# A Minibinder and the Surface of an Emticicia DUF4286 Protein

The surface covered by this binder was a patch of β-strands bordered by helices and a loop, with a mixture of aromatic, aliphatic and charged side chains. It belonged to the target, a DUF4286 family protein from Emticicia. The binder was a 67-residue minibinder, built as two helices joined by a loop.

Target sequence: MKKLALLLLIGFMAYQPSYAQKDAYVIMDIVKVKNGLWNEALYFFENNWKLYREDAIKQGIISSYKLLVNKADSVSNNIVLITEYPDSLSYRKSEENFRPILKKFRPNGPAYLNEKKRNDFMEIVVFNSYRVWTDDKEKRK

Starting binder sequence: MSLEELREIIREARAEVEEAFEEVLEKYGGGDLSALSPETMRVLQALLAVIQELKELEEEVEREMRR

The two are predicted to dock like this:
Amino acid sequence: MKKLALLLLIGFMAYQPSYAQKDAYVIMDIVKVKNGLWNEALYFFENNWKLYREDAIKQGIISSYKLLVNKADSVSNNIVLITEYPDSLSYRKSEENFRPILKKFRPNGPAYLNEKKRNDFMEIVVFNSYRVWTDDKEKRK
Amino acid sequence: MSLEELREIIREARAEVEEAFEEVLEKYGGGDLSALSPETMRVLQALLAVIQELKELEEEVEREMRR
Repeated sequence: MKKLALLLLIGFMAYQPSYAQKDAYVIMDIVKVKNGLWNEALYFFENNWKLYREDAIKQGIISSYKLLVNKADSVSNNIVLITEYPDSLSYRKSEENFRPILKKFRPNGPAYLNEKKRNDFMEIVVFNSYRVWTDDKEKRK
Repeated sequence: MSLEELREIIREARAEVEEAFEEVLEKYGGGDLSALSPETMRVLQALLAVIQELKELEEEVEREMRR
């Protein structure tokens, strides 16, 4: 192996170490409902997001989920979507584990209430991954 | 270059990044952000940050157009 190729590999590894928390296993999305289209937004999450998570719980892919609603928030924090994986490894395999679920329930893409699409009824404000620092249970079993 | 031309360039750039965001989200998560791997999630976070920067730049240009 040429010395230059080895240096590029080392440089590549060094330039990638600042990933978000590798030990994170809770995902939170914050969504603003647009254009007053609450029925469209809630339909979308209940008939896609929730549907997948009910199946994922049965398979042990995730531990829990929550969908939180604040219609009084006029700014940006209308819907909060929380998914908890059993551990960070399960989260790192999320695409692999959800792929058959997506194919099973929505092979042709998400279900919508009407002709409105995601960009019509919602704006993603923030989404991120988290490690649980503390809660009322030391470890989910 | 006029401010109107600059605004249009910024709008076009933002639209292309938004399209890329939606394409990645659909291909890898089926429209579901919480179903993505950390690597895919990081890509989408970066695209969203670029979208926000372009929105702010567009607003700044619009403000200059009103002077």

All structures and effects on binding were computed, not measured, and reflect how a structure prediction model judged the interface. Each mutant was made from the incumbent, the best design up to that point, and compared with it. Substitutions were always in the binder, and target residues are labelled as such.

## The connecting loop and its flanking helices

For the first mutant, E26L/G31W, predicted binding to the target persisted essentially unchanged. The substitutions added hydrophobic side chains to the first helix and the loop, but the model could not place either this mutant or the starting design on the target with confidence. The starting design remained the incumbent.

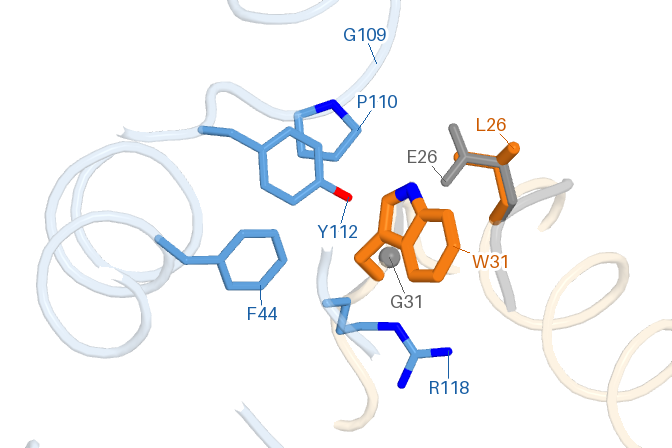
E26L/G31W with target F44, P110, Y112 and R118, showing old side chains in gray, new ones in orange and target residues in blue. In every panel, a dashed line is a polar contact in that particular model; only those that persist from model to model count as bonds in the text.

With G31H/A35E, the modelled complex seemed more loosely bound. Two small loop residues had become larger and polar, one of them negatively charged. There was still no reliable pose, so no contact could explain the decline, and both substitutions were dropped.

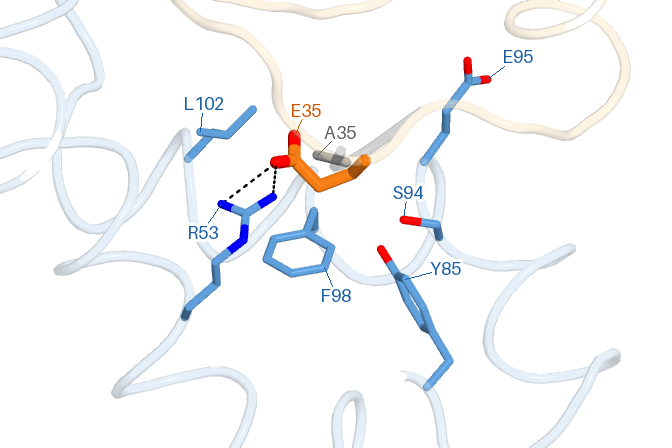
A35E with target R53, Y85, S94, E95, F98 and L102.

Per the model, Y28N/K55Y probably impaired recognition of the target. The first helix lost an aromatic ring, while the second gained one in place of a positive charge. The binder's placement again remained uncertain, leaving the cause unknown, and the starting design stayed.

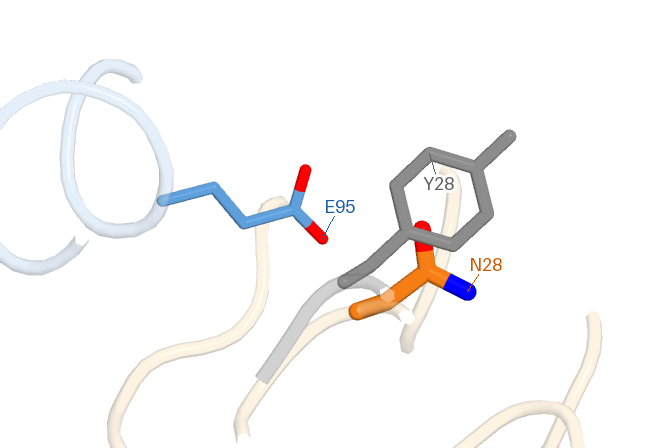
Y28N with target E95.

Against the target, the A35I mutant was predicted to perform better than the incumbent. The binder now had a defined pose, in which loop residue I35 lay against target F98 and L102. Its backbone formed hydrogen bonds to target S94 and to the backbone of target E95. A branched hydrocarbon suits such a nonpolar patch, and it plausibly supplied an anchor that alanine was too small, and glutamate too polar, to provide. A35I was carried forward.

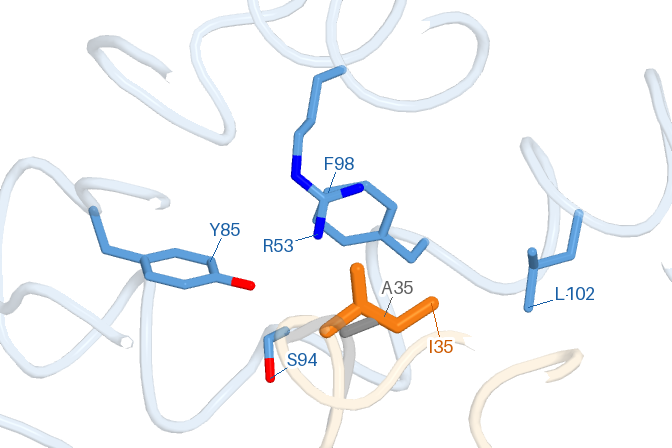
A35I with target R53, Y85, S94, F98 and L102.

Carrying Y28H/S37N, the binder was expected to bind the target more readily. In the first helix, Y28 had simply rested against target E95, whereas H28 also formed a hydrogen bond to it. In the loop, N37 preserved the serine's contacts with target S94 and E95 and added a backbone hydrogen bond to the latter. Richer hydrogen bonding around this glutamate was a likely reason for the gain, although neither substitution could be credited alone. Both entered the incumbent.

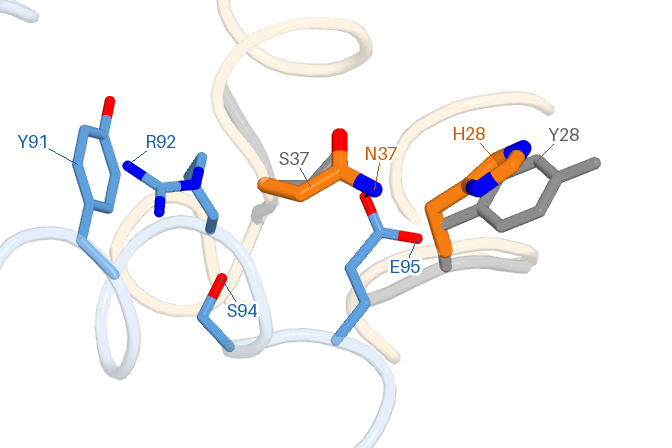
Y28H/S37N with target Y91, R92, S94 and E95.

## The two helices against the target's strands and loop

For the L36P/Q45R mutant, computed binding probably stayed about the same. P36 preserved the loop's backbone hydrogen bond to target S94. In the second helix, R45 still lay against target F127 but lacked the glutamine's hydrogen bonds to that residue's backbone and to target N128. Elsewhere, binder L44 gained contact with target F127, while binder N37, T40 and M41 gave up contacts with target S94, E95 and N128, respectively. The exchange brought no evident advantage and was not kept.

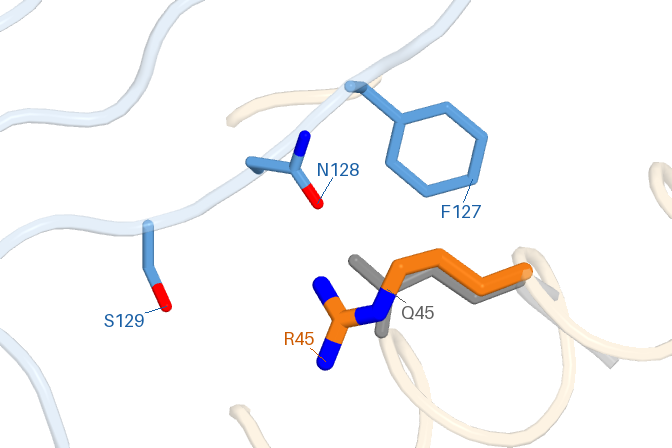
Q45R with target F127, N128 and S129.

With E26F/L36P, the complex seemed more tightly bound in the prediction. In the first helix, E26 had only grazed target G109 and P110, but F26 settled against target P110 and R118. An aromatic ring offers a broad face to a proline ring or an arginine side chain, which may have helped. P36 again held the backbone bond to target S94, and binder L44 again reached target F127, although binder D32 and N37 lost some contacts. This pair did not separate the two effects, and both substitutions were carried forward.

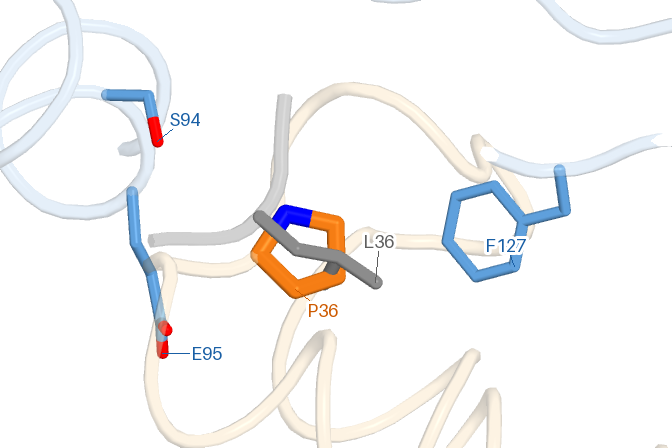
L36P with target S94, E95 and F127.

Per the model, H28Y/Q52L probably impaired recognition severely. H28 had been hydrogen-bonded to target E95, and Q52, in the second helix, had brushed target I124 and V125. The mutant could no longer be docked reliably. Tyrosine at position 28 had been compatible with a defined pose earlier, which cast some suspicion on Q52L, but the blame could not be assigned. The incumbent stood.

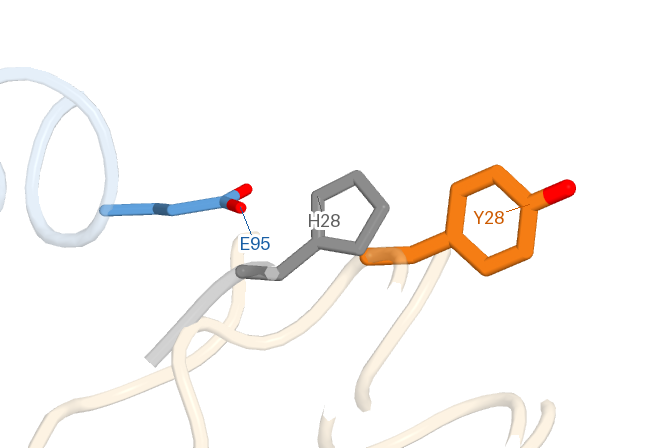
H28Y with target E95.

The L57A mutant performed far worse than the incumbent in the prediction. Neither leucine nor alanine at this second-helix position made a lasting contact with the target, so the interface did not explain the result. One possibility was that the leucine supported the packing between the binder's own helices. L57 was retained.

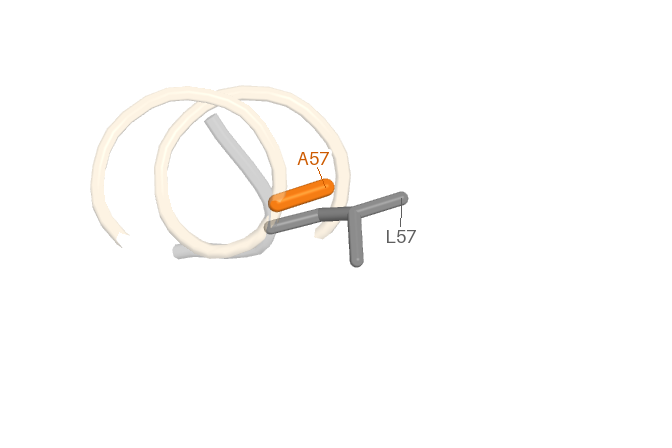
L57A, with no target residue near enough to be drawn.

Bearing F26Y/L48A, the binder was predicted to bind much less readily. In the incumbent, F26 had met target P110 and R118, while L48 in the second helix had covered target I124 and F127. The mutant had no dependable pose and was discarded. Shortening the leucine could have uncovered that hydrophobic strand surface, but this mutant alone could not exclude an effect of the new hydroxyl at position 26.

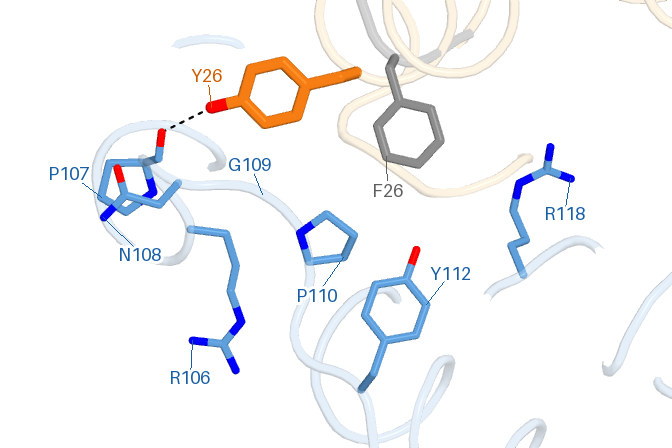
F26Y with target R106, G109, P110, Y112 and R118.

## The end of the first helix and the turn into the loop

For the G30M mutant, predicted binding deteriorated. G30, in the loop, had made only glancing contact with target Y52, L102 and P110, whereas methionine reached across target L102, R106, G109 and P110. The added contact did not account for a loss. Glycine permits backbone angles that other residues adopt poorly, and the turn may have depended on that freedom. G30 stayed.

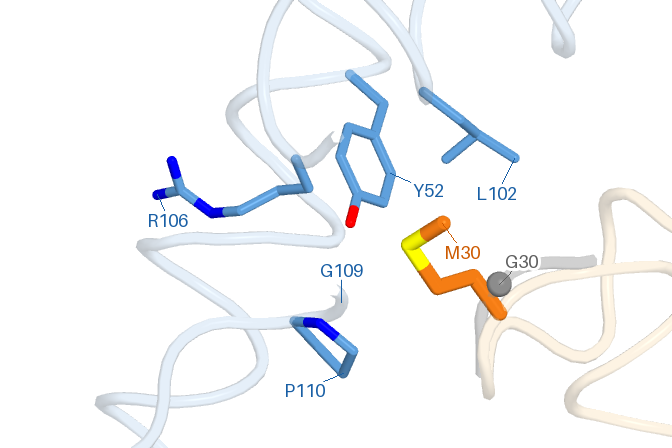
G30M with target Y52, L102, R106, G109 and P110.

With F26E, a return to the starting residue, the computed complex seemed more loosely bound. The ring's packing against target P110 and R118 gave way to a faint touch on target G109 and P110. Because P36 remained in place, this mutant isolated position 26 and indicated that phenylalanine made its own contribution, probably through nonpolar contact. The incumbent kept F26.

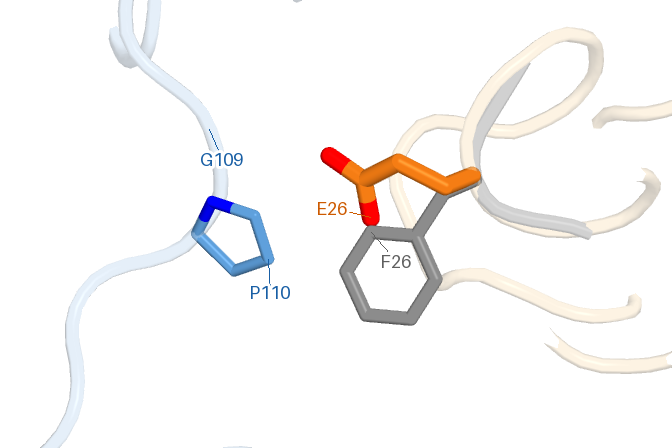
F26E with target G109 and P110, the old binder laid onto the new pose.

Per the model, F26Y probably left recognition of the target intact. The tyrosine lay against target G109 instead of target P110 and R118. Binder N37 and T40 gained contacts around target S94 and E95, while binder M41 parted from target I27. Either aromatic ring thus seemed acceptable, which pointed to L48A as the likely cause of the collapse in F26Y/L48A. With no clear gain, the incumbent was unchanged.

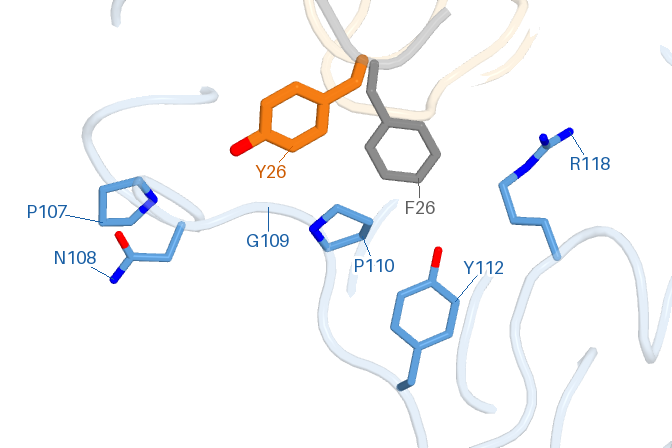
F26Y with target P107, N108, G109, P110, Y112 and R118.

Against the target, the H28G/S34K mutant was computed to perform far worse than the incumbent. H28 had bonded to target E95. S34, in the loop, had touched target I27, formed a hydrogen bond to target D29 and used its backbone to bond to target Y85. After the substitutions, no trustworthy pose remained. Lysine may have been too long for the serine's site despite the nearby negative charge, and glycine both removed the histidine side chain and may have weakened the helix. Neither was kept.

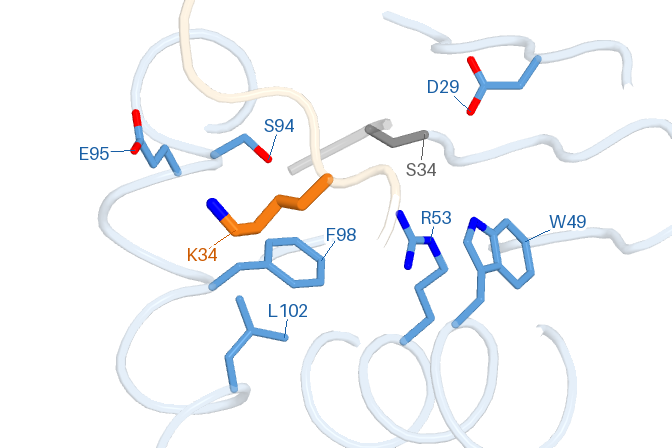
S34K with target D29, W49, R53, S94, E95, F98 and L102.

Given G30K/P36A, the binder was expected to bind the target far less readily. K30 leaned on target L102, and A36 maintained the backbone bond to target S94. The losses lay elsewhere: binder N37 lost its backbone bond to target E95, and binder L48 left target I124. Replacing both a glycine and a proline may have altered the loop's preferred shape, consistent with the earlier cost of replacing G30. The pair was rejected.

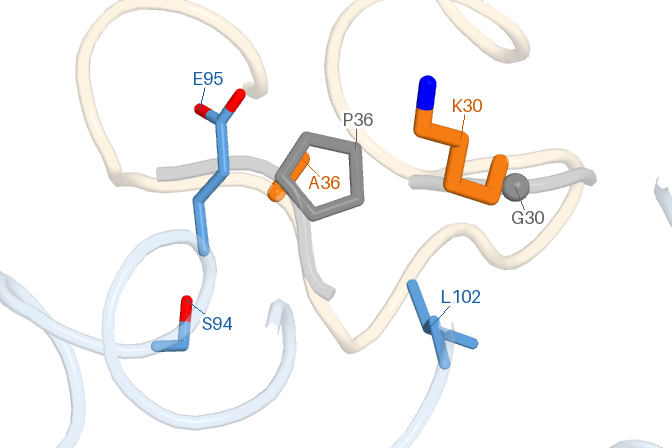
G30K/P36A with target S94, E95 and L102.

## Along the faces of the helices

For the E22D/G29A mutant, binding probably improved, according to the model. Both positions lay in the first helix. D22 preserved the glutamate's salt bridge with target R118 and added a hydrogen bond to target N119. A29, like the glycine before it, scarcely reached target L102, although alanine generally favors a helix more strongly.

The neighboring contacts also shifted. Binder D32 came against target Y52, and binder S34 exchanged its contact with target I27 for packing and a hydrogen bond with target W49. Binder F26 lost target R118, and binder I35 lost its backbone bond to target E95. The gain could have come from the shorter acid, a steadier helix or both, and the pair joined the incumbent.

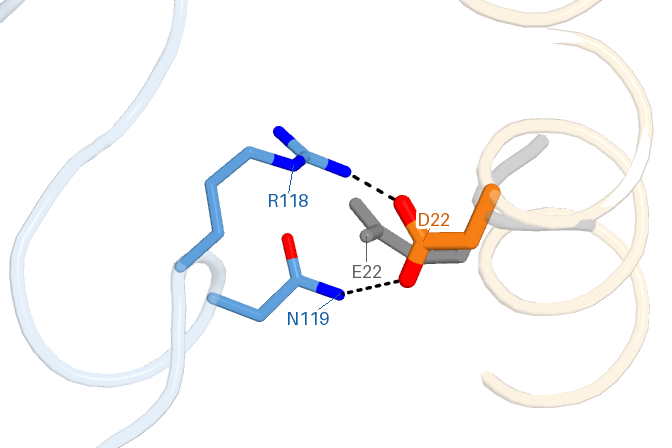
E22D with target R118 and N119.

With M41A, the predicted complex seemed more loosely bound. M41, in the second helix, had spanned target I27 and F127, while alanine only skimmed target Y91 and F127. Binder F21 gained contact with target F127, and binder S34 moved from target W49 back to target I27, but these adjustments evidently did not compensate. The long, flexible methionine probably filled a hydrophobic space that a methyl group could not, and it was retained.

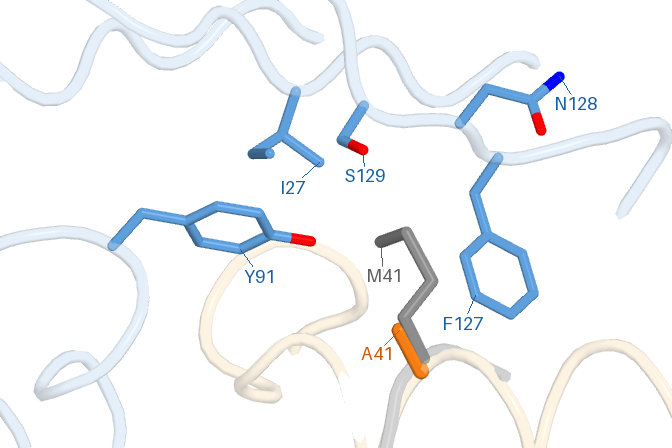
M41A with target I27, Y91, F127, N128 and S129.

Per the model, F26Y/A29G probably impaired recognition of the target. Y26 stayed against target P110 and added a hydrogen bond to target Y112, and position 29 remained at the fringe of target L102. In the loop, binder S34 again traded target W49 for target I27, while binder I35 reached target Y52 and swapped its packing against target E95 for a backbone bond. Since F26Y had been neutral in an earlier background, the loss of the helix-favoring alanine was the likelier cause, though this was not proven. The incumbent stood.

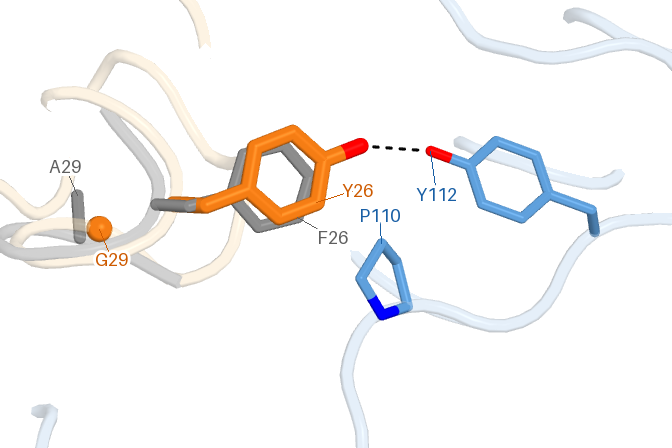
F26Y/A29G with target P110 and Y112.

The E39D/Q45R mutant was predicted to perform on par with the incumbent. Neither acid at position 39, in the second helix, engaged the target steadily. R45 kept the hydrogen bond to the backbone of target F127 and lay against target F127 and N128, but lacked the glutamine's hydrogen bond to the latter. Binder F21 also reached target F127. Arginine again appeared to be a tolerable replacement without an advantage, and neither substitution was adopted.

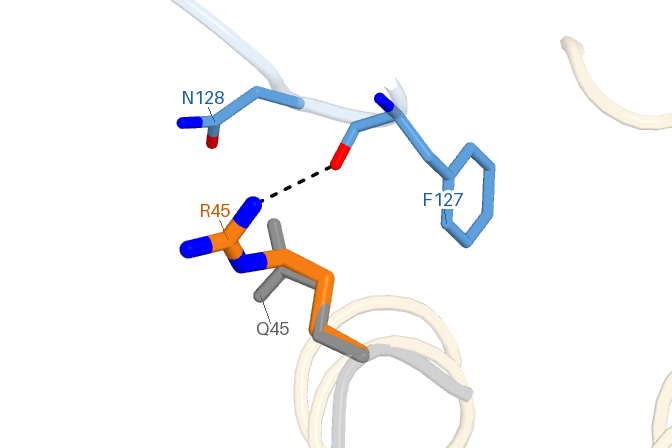
Q45R with target F127 and N128.

## The interface as a whole

The best design overall was the incumbent established by E22D/G29A, which differed from the start by E22D/E26F/Y28H/G29A/A35I/L36P/S37N. It was predicted to bind far better than the starting design, and its interface was modelled with confidence.

Final binder sequence: MSLEELREIIREARAEVEEAFDEVLFKHAGGDLSIPNPETMRVLQALLAVIQELKELEEEVEREMRR

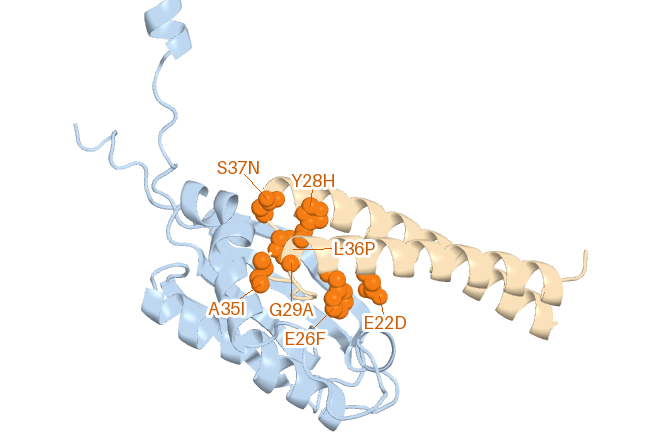
The final complex, with the target in pale blue, the binder in pale orange and side chains that differ from the start as orange spheres.

The predictions favored a binder loop that combined a hydrophobic anchor with compact polar residues. Isoleucine at position 35 covered target F98 and L102. Around it, binder S34 bonded to target D29, W49 and Y85, and binder D32 formed a salt bridge with target R53. Binder H28, N37 and T40 supplied hydrogen bonds to target E95.

On the target's strands, the predictions favored sizeable nonpolar side chains, with binder F21, L33, M41, L44 and L48 together covering target I27, I124 and F127. A long polar residue at position 45 suited target F127 and N128. Toward the edges, the favored design placed an aromatic ring at position 26 against target P110, an acid at position 22 beside target R118 and N119, and binder K55 opposite target E123.

The predictions argued against shortening binder M41 or L57, replacing G30, or returning an acid to position 26. Less directly, because the evidence came from paired substitutions, they also disfavored alanine at 48, lysine at 34, leucine at 52 and glycine at 28 or 29. Several of these positions made little or no contact with the target, so the predictions appeared to favor preserving the binder's own shape as well as its contacts.